Client: The target is PqqD from Tistrella, a peptide chaperone in pyrroloquinoline quinone biosynthesis.

Its sequence is MNGGELPDPSARPRLARGVRLRQDPVRNRIILLAPESVIEANPSALAVLKACTGEVTIAAMAADLAARFGADRALVEADIRRLIADLVRRRLVVLA

My starting minibinder, 73 residues long, is MDLNEVGSADDGEFGYLFKQIKKYKKEMEEEGVKVSEEEYDQFIIDSAYDFKENMHKDADKILKKYVEEIRNK

What is the site like?

Consultant: The binder's first strand pairs with the target strand around Val38 and Glu40. Its N-terminus rests against target helices, and its second helix covers the target's Arg22, Ile31 and Leu33. All structures and binding effects here are computed predictions, with no experimental measurements behind them.

Client: Each variant is compared with the template, the best design so far. What does the binder mutation Glu5Thr do?

Consultant: Glu5, in the strand, only grazes the target's Val38 and Ile39. Predicted affinity increases, and this becomes the template. Thr5 hydrogen-bonds to the target's Arg90, and its branched side chain may also suit a strand.

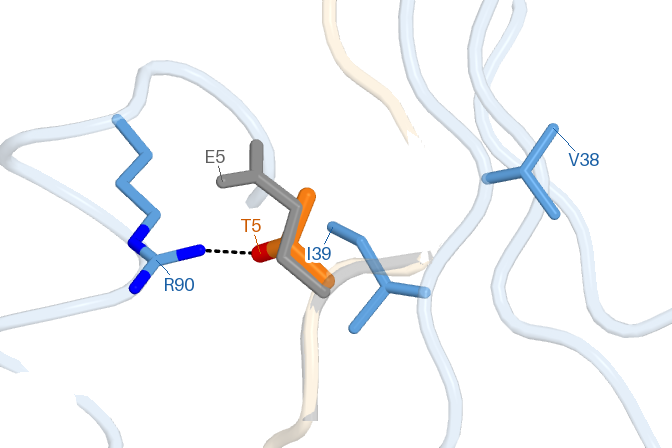
Glu5Thr near Val38, Ile39 and Arg90, with the old side chain gray, the new one orange and target residues blue. In every panel, a dashed line is a polar contact in that particular model; the discussion ignores those that don't recur across predictions.

Client: What about Asp2Leu, Ser8Leu and Asp41Trp together?

Consultant: Asp2 and Ser8 hydrogen-bond to the target's Asn42 and Ser37, respectively, while Asp41 forms salt bridges with its Arg20 and Arg22. Predicted affinity falls sharply. The pose shifts, position 2 loses a backbone bond, and neutral Trp41 cannot keep the salt bridges. Any of these could contribute.

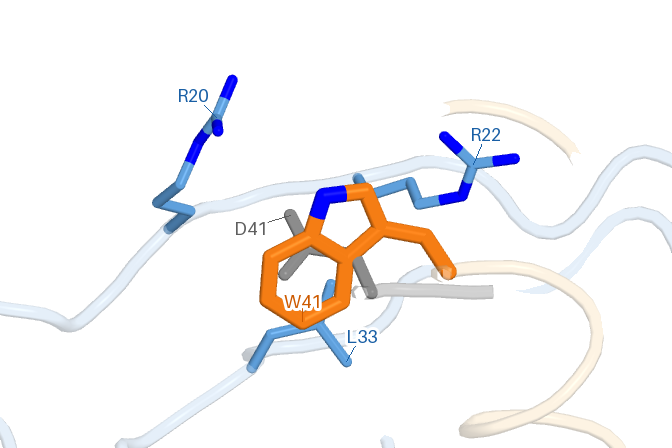
Asp41Trp beside the target's Arg20, Arg22 and Leu33.

Client: And Asn4Gly, Lys22Arg and Glu37Phe?

Consultant: Asn4 hydrogen-bonds to the target's Glu40, Lys22 pairs with its Glu36, and Glu37 has no stable contact. The variant is predicted to diminish binding greatly. Arg22 keeps the salt bridge, while Gly4 retains only the backbone bond. Glycine may loosen the strand, but the effects cannot be separated here.

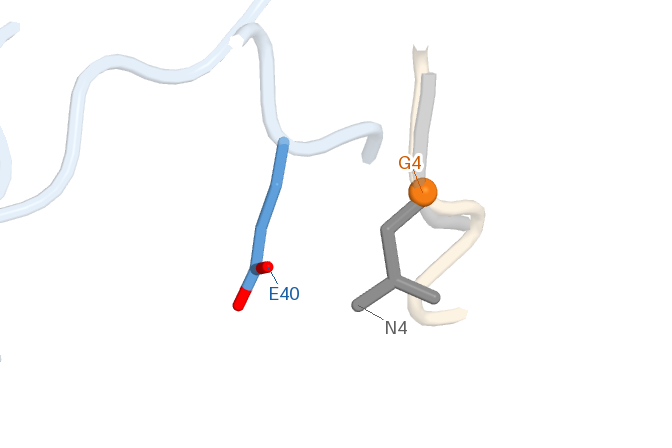
Asn4Gly beside the target's Glu40.

Client: How do Asp10Glu, His56Gly and Val67Ala fare?

Consultant: None of the old residues steadily touches the target. Predicted affinity rises, and all three mutations enter the template. The new residues make no steady contact either, so the contacts leave this gain unexplained.

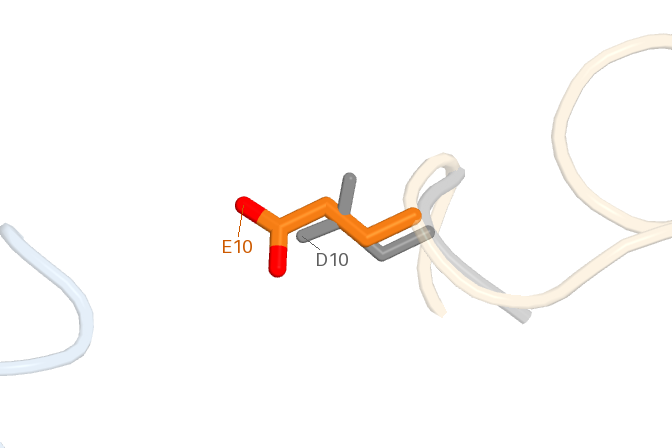
Asp10Glu, with no target residue near enough to draw.

Client: Suppose we combine Ala9Val, Ile44Met and Asp50Asn.

Consultant: Ala9 lies against the target's Glu36, Ile44 rests on its Leu33, and Asp50 brushes its Arg27. There is a large decrease in predicted affinity. Val9 keeps its contacts, but Met44 hardly reaches Leu33, Asn50 touches nothing steadily, and the binder's Lys22 loses its salt bridge. Looser helix packing is one possible cause.

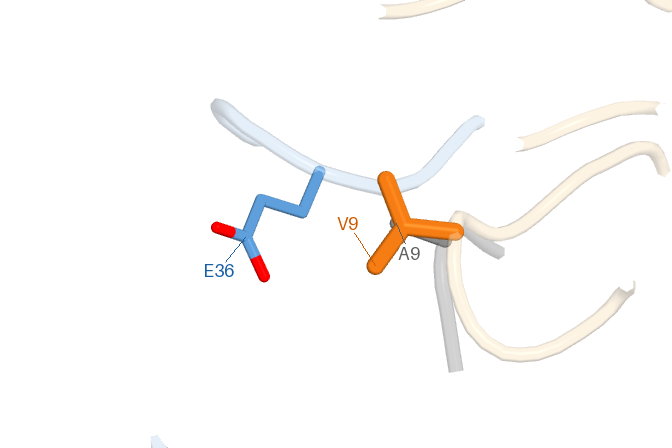
Ala9Val beside the target's Glu36.

Client: What happens with Ala9His, Gln42Asn and Asp46Glu?

Consultant: Ala9 contacts the target's Glu36, and Gln42 hydrogen-bonds to its Asp24. Asp46 sits near that same acid while pairing with the target's Arg27. Predicted affinity decreases. His9 adds a hydrogen bond and Glu46 keeps its charge contacts, but the shorter Asn42 misses Asp24, which may contribute.

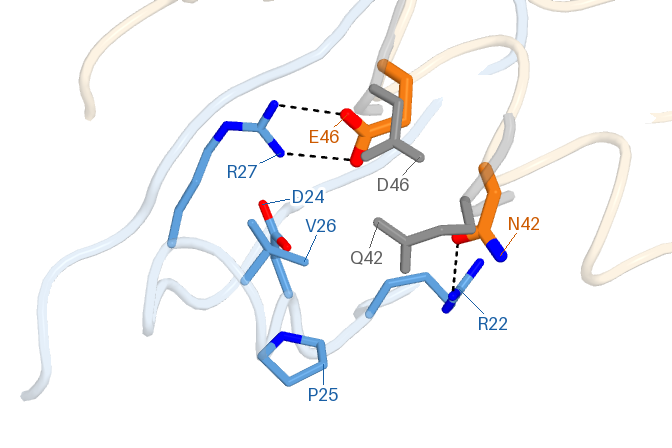
Asp46Glu and Gln42Asn near the target's Arg22, Asp24 and Arg27.

Client: And Asn4Lys with Ala9Gly and Ile44Tyr?

Consultant: The old residues meet the target's Glu40, Glu36 and Leu33, respectively. This combination is predicted to diminish binding. Lys4 loses a side-chain hydrogen bond, Gly9 loses its packing, and Tyr44 still touches Leu33. A more flexible loop or an awkward aromatic fit could be responsible.

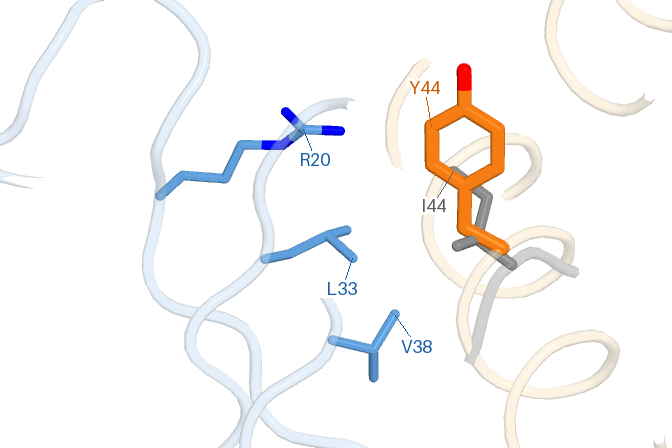
Ile44Tyr near the target's Arg20, Leu33 and Val38.

Client: What does Asp2Ser do alone?

Consultant: Asp2 holds the target's Asn42 through backbone hydrogen bonds. Predicted affinity is essentially unchanged, so the template stays. Ser2 keeps those bonds, suggesting that the acid is dispensable. Elsewhere, the binder's Leu3 gains packing while its Lys22 salt bridge and Ile44 packing drop out.

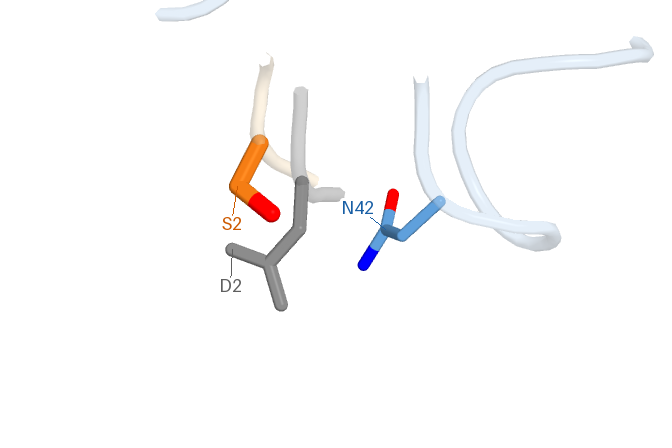
Asp2Ser beside the target's Asn42.

Client: And Lys22Arg alone?

Consultant: Lys22, in the first helix, lies against the target's Glu36 and forms a salt bridge with it. Predicted affinity falls steeply. The binder's Arg22 scarcely touches Glu36 here. Yet the earlier arginine variant keeps the bridge and also fares poorly, so the bulkier group may simply fit less well despite its matching charge.

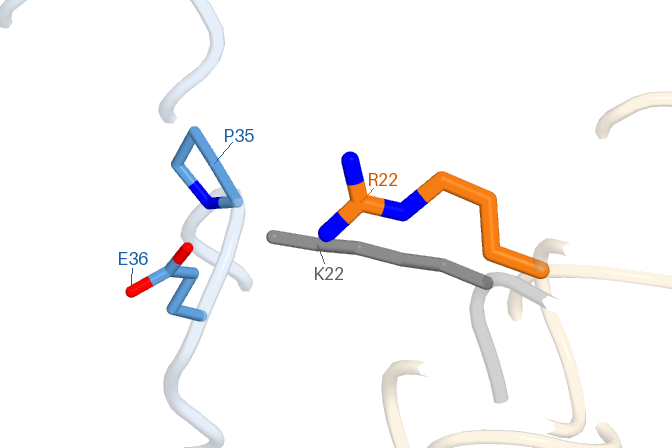
Lys22Arg near the target's Pro35 and Glu36.

Client: How about Asp2Asn, Asn4Lys and Thr5Glu?

Consultant: The old residues hydrogen-bond to the target's Asn42, Glu40 and Arg90, respectively. Predicted affinity holds about level, and the template stays. Backbone pairing survives, while the side-chain bonds to Glu40 and Arg90 go. Glu5 now packs against the target's Ile39 and the binder's Leu3 gains contacts, perhaps compensating.

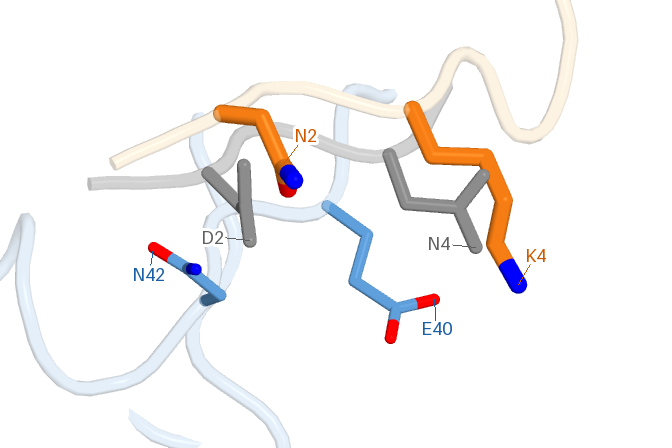
Asp2Asn and Asn4Lys beside the target's Glu40 and Asn42.

Client: What of Phe18Leu, Glu38Gln and Tyr49Leu?

Consultant: Phe18 covers the target's Glu36, Ser37 and Val38, and Glu38 contacts its Arg22. Tyr49 lies across its Arg27 and Ile31 and hydrogen-bonds to its Glu40. Predicted affinity decreases greatly, and the variant has no reliable modelled pose, so new contacts cannot be read. Losing two broad aromatic surfaces is a plausible cause.

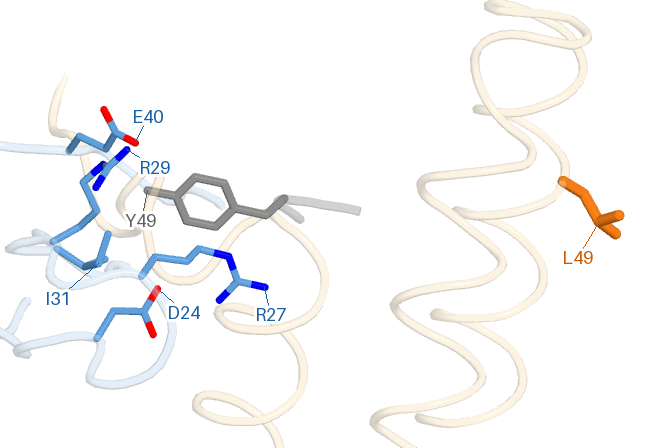
Tyr49Leu, overlaid on the template's pose, near the target's Arg27, Arg29, Ile31 and Glu40.

Client: What about Ile44Met by itself?

Consultant: Ile44 rests on the target's Leu33. The mutation is predicted to diminish binding substantially. Met44 only skims the target's Leu33 and Val38, and the binder's Lys22 again loses its salt bridge. This mutation could account for the earlier Ala9Val, Ile44Met and Asp50Asn result. Compact, branched isoleucine seems to fit better than methionine or tyrosine.

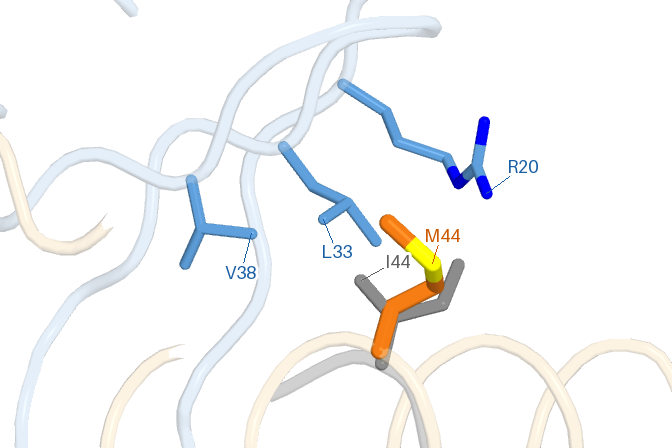
Ile44Met near the target's Arg20, Leu33 and Val38.

Client: And Asp2Ser, Leu3Ile and Asn4Gln together?

Consultant: Asp2 and Asn4 bond to the target's Asn42 and Glu40, while Leu3 sits among its Ile39, Ala41, Leu83 and Leu87. The variant is predicted to boost binding and becomes the template. Ser2 adds a hydrogen bond to Asn42, Ile3 trades the leucines for the target's Arg90, and Gln4 keeps only its backbone bond. The binder's Tyr49 also bonds to the target's Arg29. Asp2Ser alone is neutral, so the other mutations or the combination probably matter.

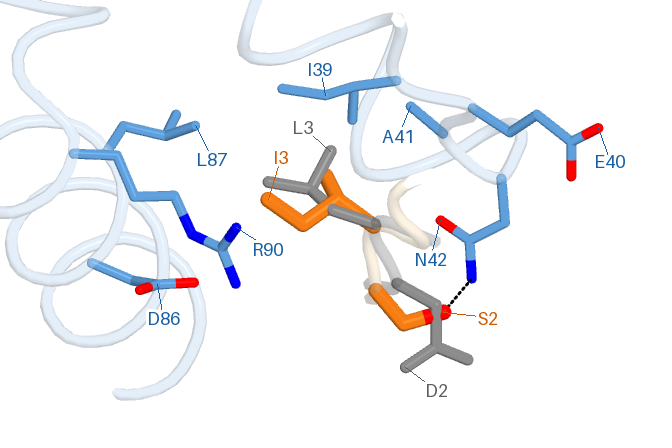
Leu3Ile and Asp2Ser near the target's Ile39, Ala41, Asn42 and Arg90.

Client: What does Glu10Met do?

Consultant: In the current template, Glu10 forms a salt bridge with the target's Arg91. Predicted affinity falls a long way. Met10 finds no stable partner, and the binder's second helix loses several contacts. A negative charge appears valuable in this loop.

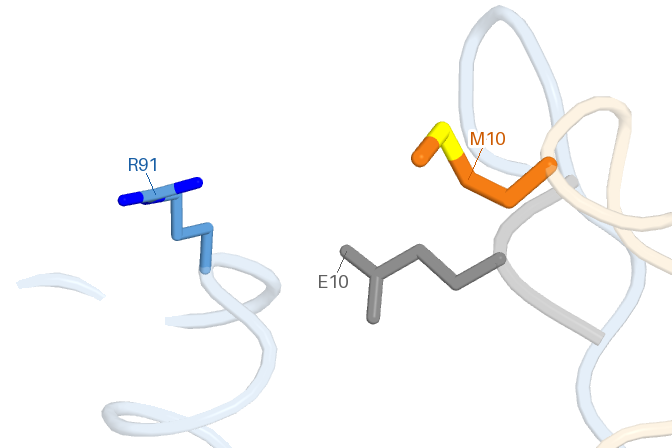
Glu10Met near the target's Arg91.

Client: How do Ser2Asp, Val6Gln and Asp46Glu compare?

Consultant: Ser2 bonds to the target's Asn42, Val6 lies on its Val38 and Glu40, and Asp46 pairs with its Arg27. Predicted affinity decreases markedly. Gln6 gains a hydrogen bond to Glu40 and Glu46 keeps its bridge, but Asp2 retains just one bond and the binder's Tyr49 loses contacts. The added bond apparently cannot offset the other changes.

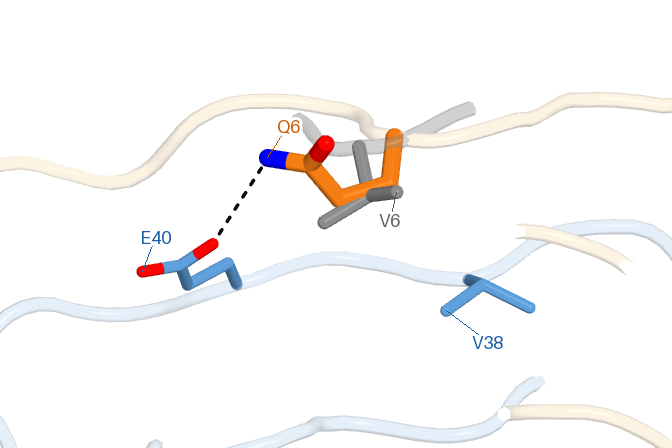
Val6Gln beside the target's Val38 and Glu40.

Client: And Met1Phe, Lys22Arg and Asp46Gln?

Consultant: Met1 nestles among the target's Ala45, Val48, Ile80 and Leu83. Lys22 and Asp46 pair with its Glu36 and Arg27. Together the mutations are predicted to diminish binding strongly. Phe1 keeps the same neighbours, Arg22 keeps its bridge, and Gln46 hydrogen-bonds to the target's Asp24 and Arg27. Lys22Arg is costly alone, so the other two cannot be judged.

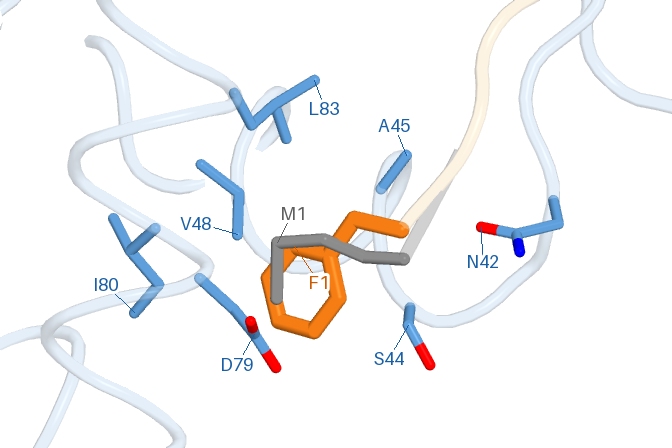
Met1Phe among the target's Ala45, Val48, Ile80 and Leu83.

Client: What about Ser2Ala, Phe18Ser and Asp41His?

Consultant: Ser2 bonds to the target's Asn42, Phe18 covers its residues 36 to 38, and Asp41 pairs with its Arg20 and Arg22. A steep fall in predicted affinity follows. Ala2 lacks the side-chain bond, Ser18 loses contact, and His41 packs without salt bridges. Lost surface and lost charge pairing are both likely contributors.

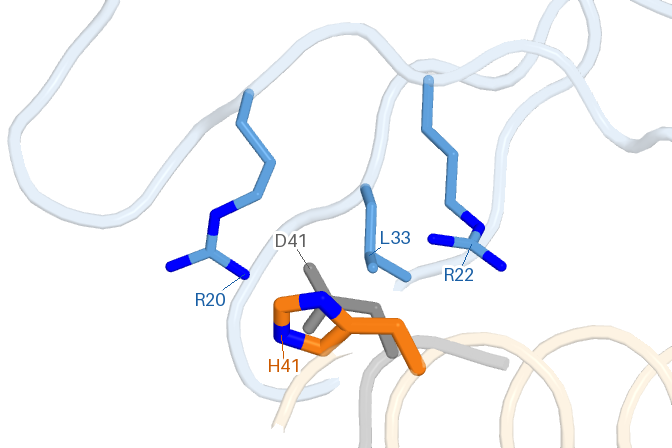
Asp41His beside the target's Arg20, Arg22 and Leu33.

Client: And Ser2Ala, Val6Leu and Asp41Gln?

Consultant: Ser2 meets the target's Asn42, Val6 its Val38 and Glu40, and Asp41 its two arginines. Predicted affinity falls heavily. Ala2 again loses a bond, Leu6 keeps its contacts while the binder's Phe18 shifts, and Gln41 replaces two salt bridges with a hydrogen bond. Every Asp41 replacement fares poorly, suggesting that its charge matters, although none is isolated.

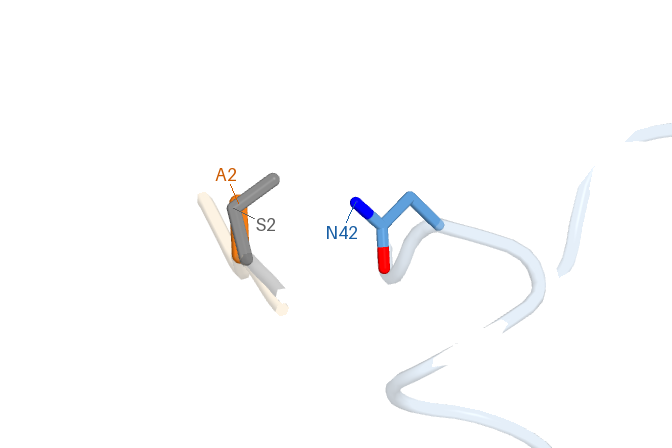
Ser2Ala beside the target's Asn42.

Client: Which design is best overall?

Consultant: The template carrying Asp2Ser, Leu3Ile, Asn4Gln, Glu5Thr, Asp10Glu, His56Gly and Val67Ala. Its predicted affinity is far above the starting design's, and its interface is modelled with confidence.

Its sequence is MSIQTVGSAEDGEFGYLFKQIKKYKKEMEEEGVKVSEEEYDQFIIDSAYDFKENMGKDADKILKKYAEEIRNK

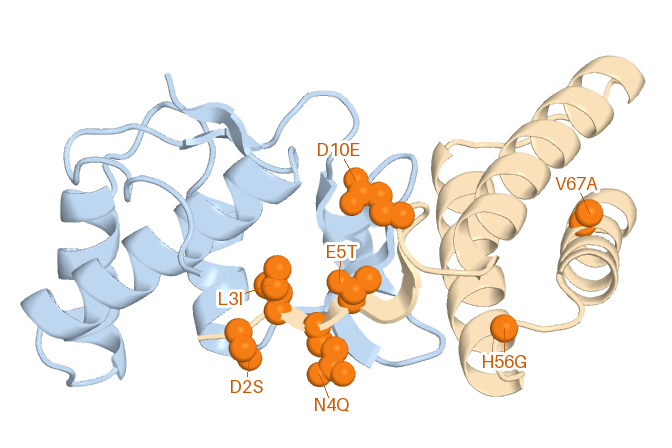
The final complex, with the target pale blue, the binder pale orange and side chains that differ from the start as orange spheres.

Client: So what does this target want from a binder?

Consultant: The predictions favor a segment from positions 2 to 9 whose backbone pairs with the target's Asn42, Glu40, Val38 and Glu36. The best version has small, polar Ser2 and branched Ile3, Thr5 and Val6, preceded by hydrophobic Met1 against the target helices. Positions 2, 4 and 5 tolerate some variation.

Around that strand, they favor glutamate at 10 for the target's Arg91, lysine at 22 for its Glu36, and isoleucine at 44 on its Leu33, each supported by a single mutation. Combined mutations give weaker support for aspartate at 41 facing the target's arginines, glutamine at 42 reaching its Asp24, and aromatic rings at 18 and 49.

The predictions argue against removing those charges or shrinking those rings. Even conservative swaps need caution, since Lys22Arg and Ile44Met each greatly diminish predicted binding.